The target is a yippee-like protein from green plants, possibly a single domain of it, and the binder is a 115-residue nanobody. The site combines a short helix, neighbouring loops and an acidic C-terminal tail.

Target sequence: MGRLFIEYLEGRVYCCAGCHQHIAPHSKLISRQFHSKAGRAYLFGDVVNVALGPEEERLMTTGAHVVRDVTCSRCLKALGWRYERAHEPSQRYKEGKTILERVNVVVVHTAASDGARPPRSGYAIGGDDDSSDDECPV

Starting nanobody: QVQLQESGGGLVQAGGSLRLSCAASGSVIGKGELTWYRQAPGKQREWVATMVTRRLKYYASSVEGRFTLSRDNAKNTVYLQMNSLKPEDTAVYYCNLNYAMKSYWGQGTQVTVSS

Modelled complex:
Amino acid sequence: MGRLFIEYLEGRVYCCAGCHQHIAPHSKLISRQFHSKAGRAYLFGDVVNVALGPEEERLMTTGAHVVRDVTCSRCLKALGWRYERAHEPSQRYKEGKTILERVNVVVVHTAASDGARPPRSGYAIGGDDDSSDDECPV
Amino acid sequence: QVQLQESGGGLVQAGGSLRLSCAASGSVIGKGELTWYRQAPGKQREWVATMVTRRLKYYASSVEGRFTLSRDNAKNTVYLQMNSLKPEDTAVYYCNLNYAMKSYWGQGTQVTVSS
Repeated sequence: MGRLFIEYLEGRVYCCAGCHQHIAPHSKLISRQFHSKAGRAYLFGDVVNVALGPEEERLMTTGAHVVRDVTCSRCLKALGWRYERAHEPSQRYKEGKTILERVNVVVVHTAASDGARPPRSGYAIGGDDDSSDDECPV
Repeated sequence: QVQLQESGGGLVQAGGSLRLSCAASGSVIGKGELTWYRQAPGKQREWVATMVTRRLKYYASSVEGRFTLSRDNAKNTVYLQMNSLKPEDTAVYYCNLNYAMKSYWGQGTQVTVSS
């Protein structure tokens, strides 16, 4: 096995629910409005400290995709998947991005950026999706 | 269960503008992913634009900069503002909503751009 490289994230961080390894910073959250069979899901532009499974074709409500399962590199908990290809043009915006299912992550605040903790705004991203319900299918 | 109705099509001169509407039964427009497609006679259906959230919008390269998506949640309606129209924009325009693990389609509205 090769050397395991662990990236440490600062600020608001989404972590593996099983072992609290850092998975993604809030700044890479694109949308919280997705829904899978496991409940709510988050679309991220980038994730760290994960292992990727093999490419698999998966038929979703939004059409056929090629995905790779995403697991925590430390504890091997299943976290979600990364989109490699979308067959439908309307879905190509997902390519290279990662779904993390909400049940598999927890949010933590790390120390380096928070001399004073701001009021909690929850899981908002830069956009207007904070008022939307999470009914977009993955 | 969800019904979609497009409107706002018509005949317009090249360089003109139209605003298409996609209205949904029920309060679901802001809860799903709404996509516009178009189909010209004798051609395959073409993706035009997708609204994932009010701020997360994507456009086909052929329409980017000319077409703009917006949403009115109170009216349960998504709009496609089409500016600088060209004859090649002539097509039947359809809206599609992916919501609650299902896909819903409207009946389409005709847009004709004369030169």

Numbering runs sequentially along each chain, not by an antibody scheme. All structures and binding effects here are model predictions, so experiments might show otherwise. Each mutant is compared with the parent sequence, the best design up to that point, and mutations always refer to the binder.

If the binder changes lysine 102 to glutamate, its complex is predicted to form about as readily. In CDR3, Lys102 only grazes target Thr61, and glutamate finds no lasting partner. Such a peripheral position apparently tolerates charge reversal. The parent stays.

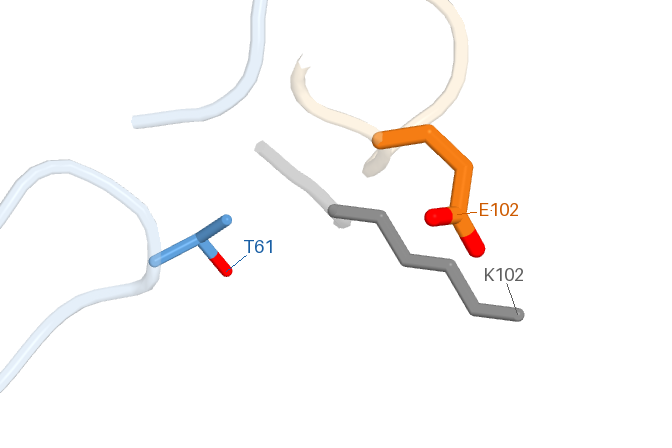
Lysine 102 to glutamate near target Thr61, with the old side chain gray, the new one orange and target residues blue. In every panel, a dashed line is a polar contact in that particular model; the text follows the consensus of the predictions, so the two can differ.

The tyrosine 58 to leucine mutant is predicted to bind far less tightly than the parent. Tyr58, in CDR2, rests against target Tyr93. With leucine there is no reliable binding pose, suggesting that a flat ring suits this surface better than a branched hydrocarbon. The mutation is dropped.

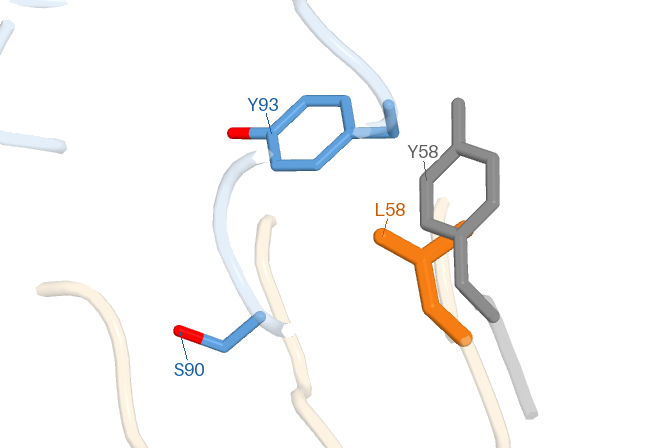
Tyrosine 58 to leucine, with target Ser90 and Tyr93.

Setting leucine 56 to aspartate plus tyrosine 58 to phenylalanine against the parent gives the parent a large predicted advantage. These CDR2 residues lie against target Ile30 and Tyr93, respectively, and the mutant has no convincing pose. Phenylalanine keeps the ring, so a charge beside nonpolar Ile30 is the likelier problem, though neither mutation is tested alone.

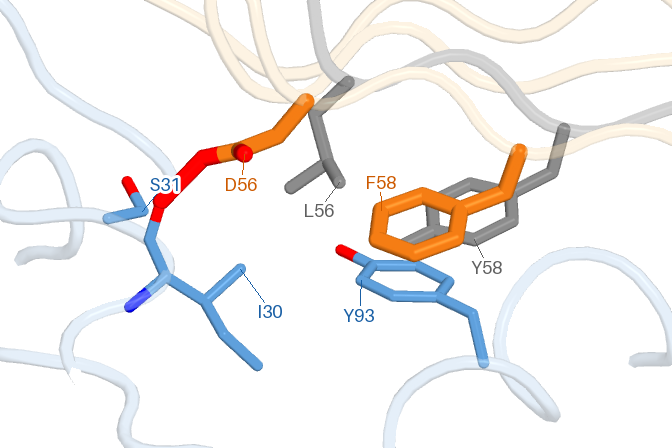
Leucine 56 to aspartate and tyrosine 58 to phenylalanine, with target Ile30, Ser31 and Tyr93.

For valine 52 to asparagine with alanine 100 to tyrosine, predicted affinity declines sharply. Val52 in CDR2 nestles against target Phe34 and Tyr93, while Ala100 in CDR3 skims target Glu135. A polar amide among rings, or added bulk beside the tail, could explain why the pose becomes uncertain. Neither mutation is kept.

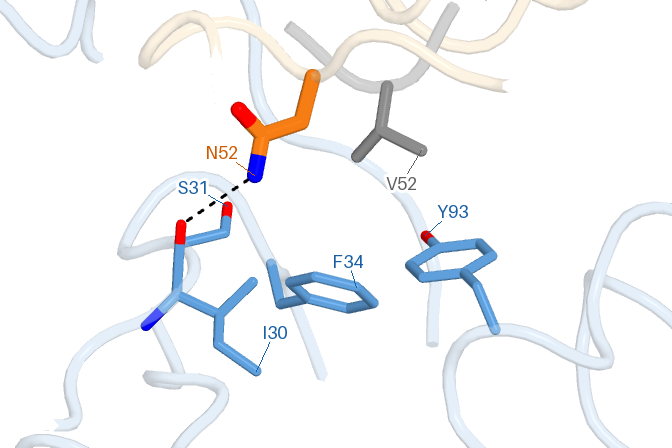
Valine 52 to asparagine, with target Ile30, Ser31, Phe34 and Tyr93.

Together, glycine 30 to alanine, arginine 54 to proline and tyrosine 58 to histidine boost predicted binding. Ala30 in CDR1 brushes target Gln33, Asp130 and Asp134, where glycine had no steady contact. Position 54 in CDR2 has none before or after, and His58 keeps a ring on target Tyr93. The pose shifts, giving binder Val52 a backbone hydrogen bond to target Gln33 and bringing binder Leu56 onto Tyr93. No single mutation can be credited, and all three enter the parent.

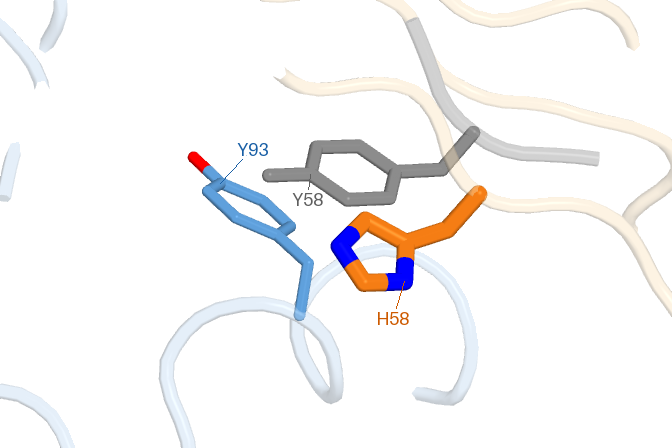
Tyrosine 58 to histidine, with target Tyr93.

If the binder takes lysine 31 to asparagine, threonine 50 to isoleucine and methionine 101 to arginine, its complex is expected to form far less readily. In the parent, Lys31 in CDR1 pairs its backbone with those of target Glu135 and Cys136, Thr50 in CDR2 grazes target Ser90, and Met101 in CDR3 leans on target Pro137. The mutant lacks a dependable pose, and the cause cannot be singled out. The parent stands.

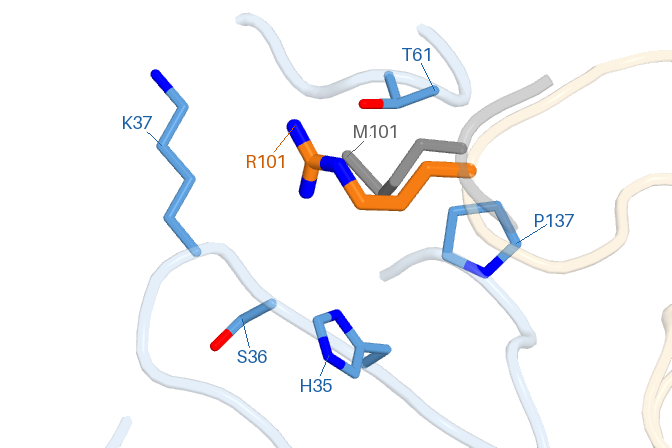
Methionine 101 to arginine, overlaid on the parent's pose, with target His35, Ser36, Lys37, Thr61 and Pro137.

The mutant combining threonine 50 to arginine and valine 52 to leucine is predicted to bind much less tightly. Both side chains grow, one beside target Ser90 and the other against target Phe34 and Tyr93. Crowding may be why no clear pose emerges. Both mutations are discarded.

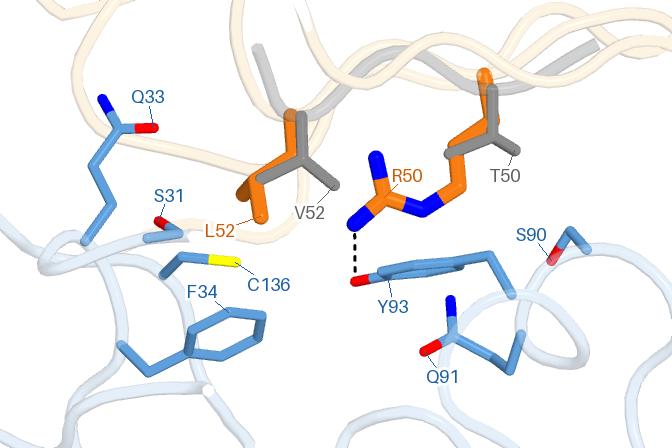
Threonine 50 to arginine and valine 52 to leucine, with target residues including Phe34, Ser90 and Tyr93.

Comparing arginine 55 to glutamate, leucine 56 to tyrosine and histidine 58 to tyrosine with the parent, the predicted advantage lies heavily with the parent. Arg55 in CDR2 has no steady partner, but Leu56 fits against target Ile30 and Tyr93, and His58 shares Tyr93. Larger rings at both positions may compete for room, although the charge reversal could also contribute to the unresolved pose.

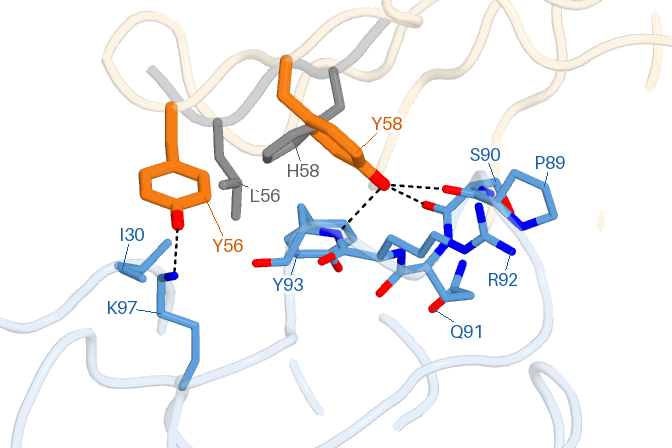
Leucine 56 to tyrosine and histidine 58 to tyrosine, with target residues including Ile30 and Tyr93.

With proline 54 to glutamate, histidine 58 to tyrosine and asparagine 98 to aspartate, computed affinity falls steeply, and no pose is trustworthy. Tyrosine already sat against target Tyr93 in the starting design, so suspicion falls more on the others. Losing proline may loosen CDR2, while aspartate puts a negative charge in CDR3 where Asn98 meets target Pro137, at the end of the acidic tail. None is retained.

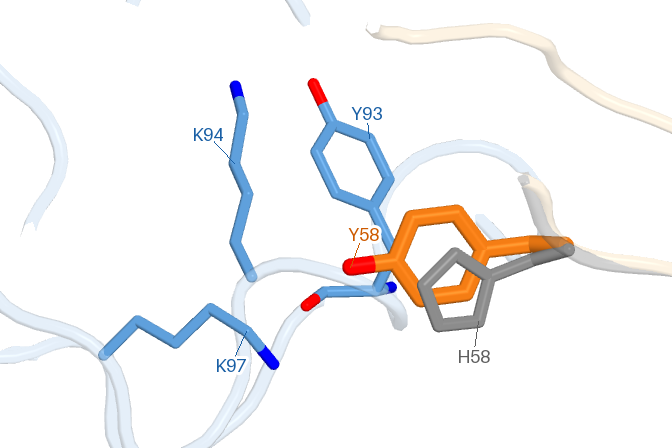
Histidine 58 to tyrosine, overlaid on the parent's pose, with target Tyr93, Lys94 and Lys97.

In this binder, lysine 31 to methionine with threonine 50 to alanine greatly reduces predicted binding, leaving the pose in doubt. Methionine could in principle keep the backbone bonds to target Glu135 and Cys136, and Thr50 only skims target Ser90, so the contacts do not explain the loss. The parent is unchanged.

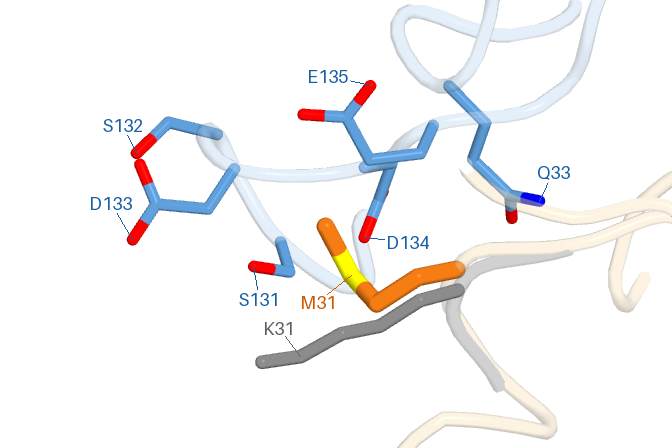
Lysine 31 to methionine, overlaid on the parent's pose, with target Gln33 and Ser131 through Glu135.

If the binder changes glutamate 33 to aspartate, its complex is predicted to form far less readily. Glu33 in CDR1 hydrogen-bonds to target Gln91 and Tyr93. Aspartate has the same charge but is one carbon shorter, and in this parent it may fall short of those partners. No firm pose is found, and glutamate stays.

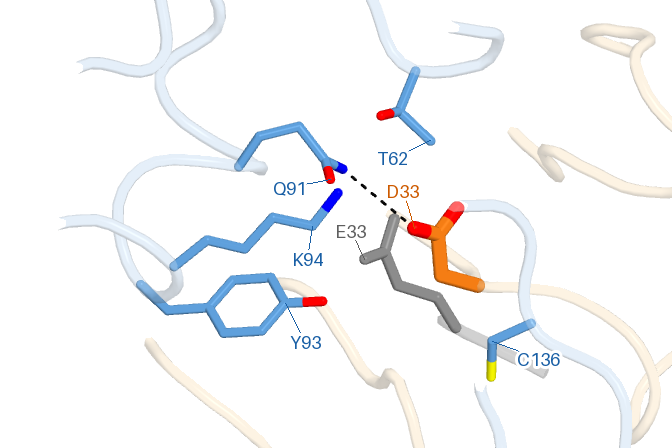
Glutamate 33 to aspartate, with target residues including Gln91 and Tyr93.

The glycine 32 to lysine mutant is expected to bind far less tightly and has no settled pose. Gly32 in CDR1 lightly touches target Gln33 and Cys136. A positive charge might seem suited to the acidic tail, but this spot probably needs glycine's small size or backbone freedom. Glycine remains.

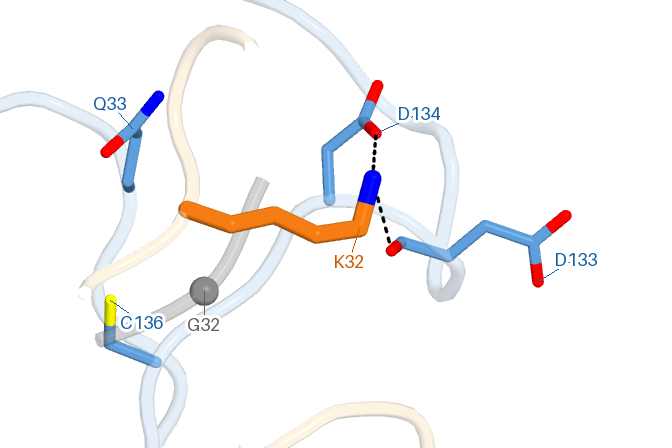
Glycine 32 to lysine, with target Gln33, Asp133, Asp134 and Cys136.

Between valine 52 to glycine plus leucine 56 to serine and the parent, the prediction strongly favors the parent. These mutations strip away the nonpolar side chains covering target Ile30, Phe34 and Tyr93. That plausibly accounts for the lack of a credible pose, and neither is adopted.

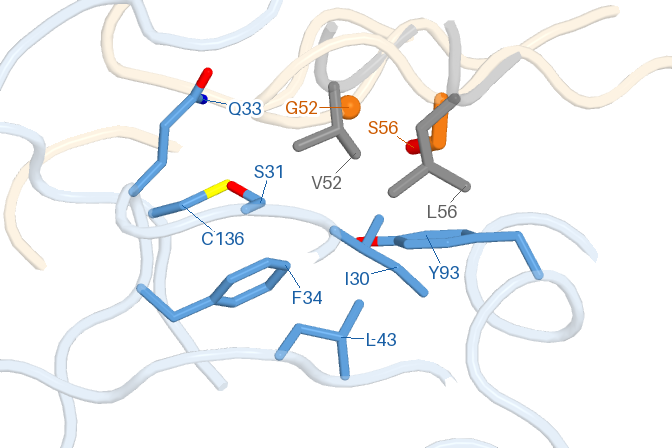
Valine 52 to glycine and leucine 56 to serine, overlaid on the parent's pose, with target residues including Ile30, Phe34 and Tyr93.

For the alanine 100 to glycine mutant, predicted affinity improves. Both residues make a backbone-to-backbone hydrogen bond with target Glu135, and binder His58 now also presses on target Ser90. Removing the methyl group may let CDR3 settle more comfortably beside the tail. This mutant becomes the parent.

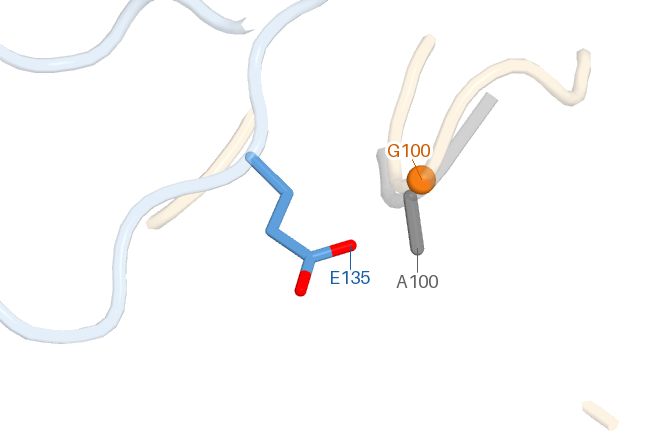
Alanine 100 to glycine, with target Glu135.

Combining isoleucine 29 to arginine with glutamate 33 to aspartate boosts predicted binding. Neither residue at 29, in CDR1, has a steady contact, and Asp33 keeps the hydrogen bond to target Gln91 while giving up Tyr93. Binder Thr35 and Thr53 gain packing on target Ser90 and Gln33, respectively, and framework Arg71 forms a salt bridge with target Asp134. Backbone bonds from binder Ala30 to target Gln33 and from Gly100 to target Glu135 disappear. Aspartate fared badly alone, so its effect seems to depend on Arg29, Gly100 or both. Both mutations are carried forward.

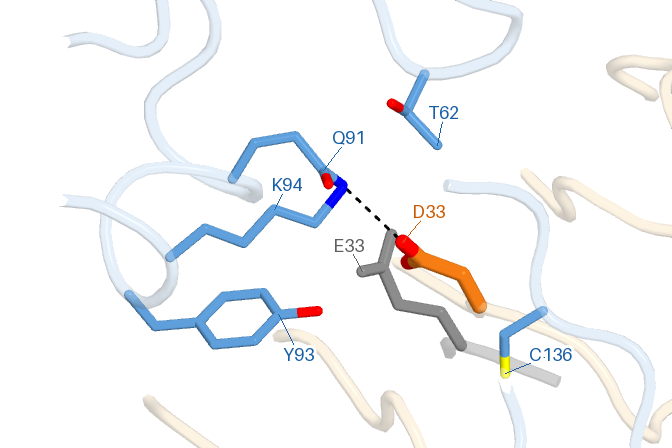
Glutamate 33 to aspartate, with target Thr62, Gln91, Tyr93, Lys94 and Cys136.

If the binder takes valine 52 to threonine, tyrosine 99 to tryptophan and serine 103 to glutamine, its complex is predicted to form much less readily. Threonine resembles valine in shape but brings a hydroxyl toward target Phe34 and Tyr93. In CDR3, both residues grow, where Tyr99 lies on target Glu135 and Ser103 grazes target Thr61. Any of these could unsettle the pose, and the parent stands.

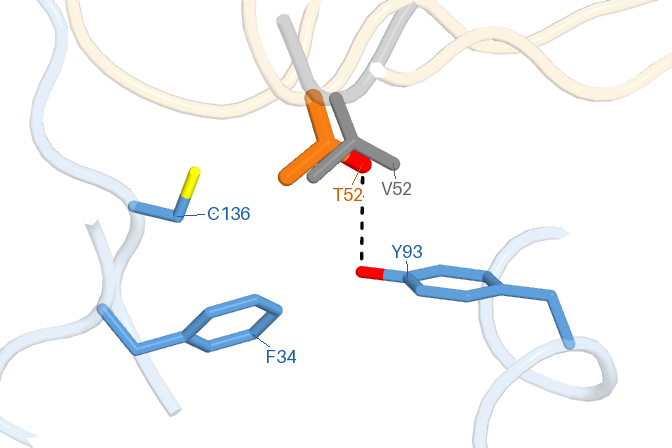
Valine 52 to threonine, with target Phe34, Tyr93 and Cys136.

The mutant with threonine 53 to leucine, leucine 56 to phenylalanine and tyrosine 99 to threonine is predicted to bind far less tightly. It adds CDR2 bulk against target Gln33, Ile30 and Tyr93 while removing the ring on target Glu135. No reliable pose results, perhaps from crowding on one side and lost packing on the other. The mutations are set aside.

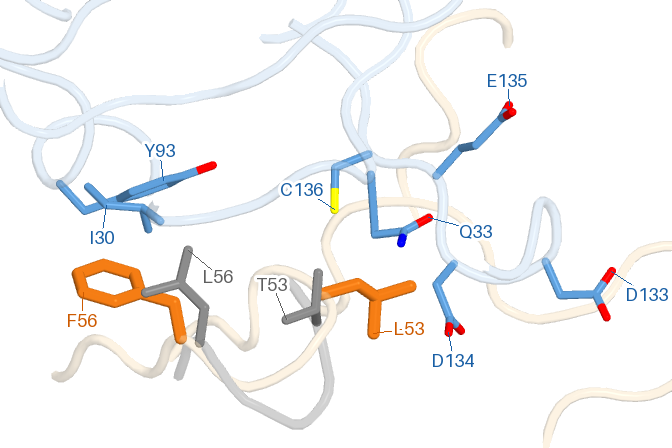
Threonine 53 to leucine and leucine 56 to phenylalanine, with target residues including Ile30, Gln33 and Tyr93.

Weighing alanine 30 to glycine, lysine 31 to leucine and histidine 58 to tyrosine against the parent, the predicted advantage goes to the mutant. Gly30 brushes target Asp133 and Asp134. Leu31 gives up lysine's salt bridge to Asp133, but keeps the backbone pairing with target Glu135 and adds a backbone hydrogen bond to Asp134. Binder Arg29 now lies on Asp133, perhaps taking over lysine's role. Tyr58 stays on target Tyr93 without histidine's contacts to Ser90. Binder Met101 gains packing on target Lys37, while Thr53 leaves target Gln33. The credit cannot be divided, and all three mutations are kept.

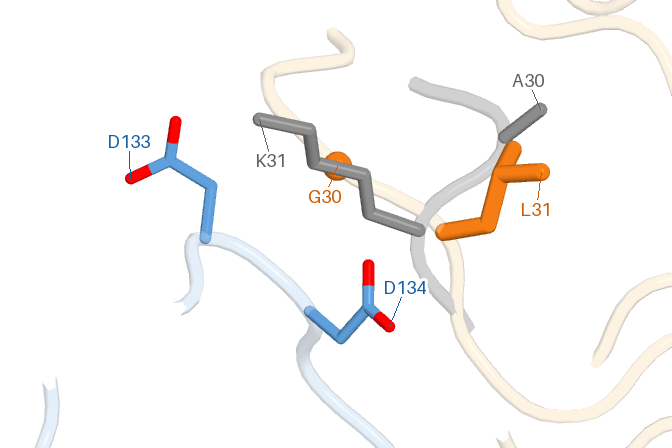
Alanine 30 to glycine and lysine 31 to leucine, with target Asp133 and Asp134.

This mutant is the best design overall, with a confidently modelled interface and far better predicted binding than the start. It differs from the start at Arg29, Leu31, Asp33, Pro54 and Gly100.

Final nanobody: QVQLQESGGGLVQAGGSLRLSCAASGSVRGLGDLTWYRQAPGKQREWVATMVTPRLKYYASSVEGRFTLSRDNAKNTVYLQMNSLKPEDTAVYYCNLNYGMKSYWGQGTQVTVSS

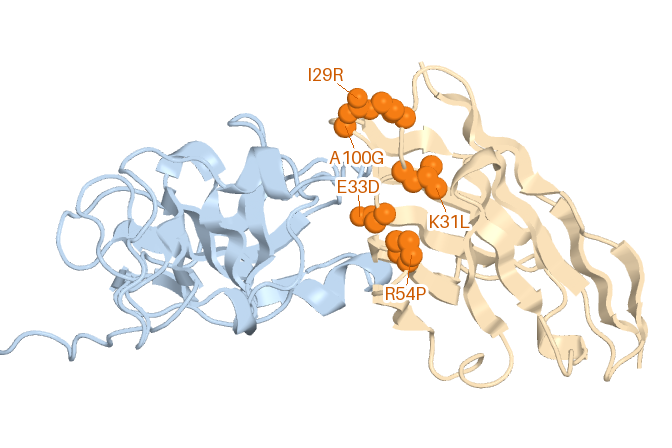
The whole final complex, with the target pale blue, the binder pale orange and side chains that differ from the start as orange spheres.

Against target Tyr93 and Ile30, the predictions favor a fitted nonpolar surface: binder Val52, Leu56 and a tyrosine or histidine ring at 58. Along the target helix, they favor Trp47 on Pro89 and Ser90, threonines 35 and 50 on Ser90, and an acid at 33 bonding to Gln91, its preferred length depending on context. For the target tail, they favor Arg29 and Arg71 forming salt bridges with Asp133 and Asp134, backbone pairing from binder position 31, and glycines at 32 and 100. Binder Asn98, Tyr99 and Met101 complete the interface at target Thr62 and Pro137, Glu135, and Lys37 and Thr61, respectively.

The predictions argue against leucine at 58 and lysine at 32. Every mutant altering 50, 52 or 56 also fares badly, so changes of size or polarity there look risky, although each was tested only alongside other mutations.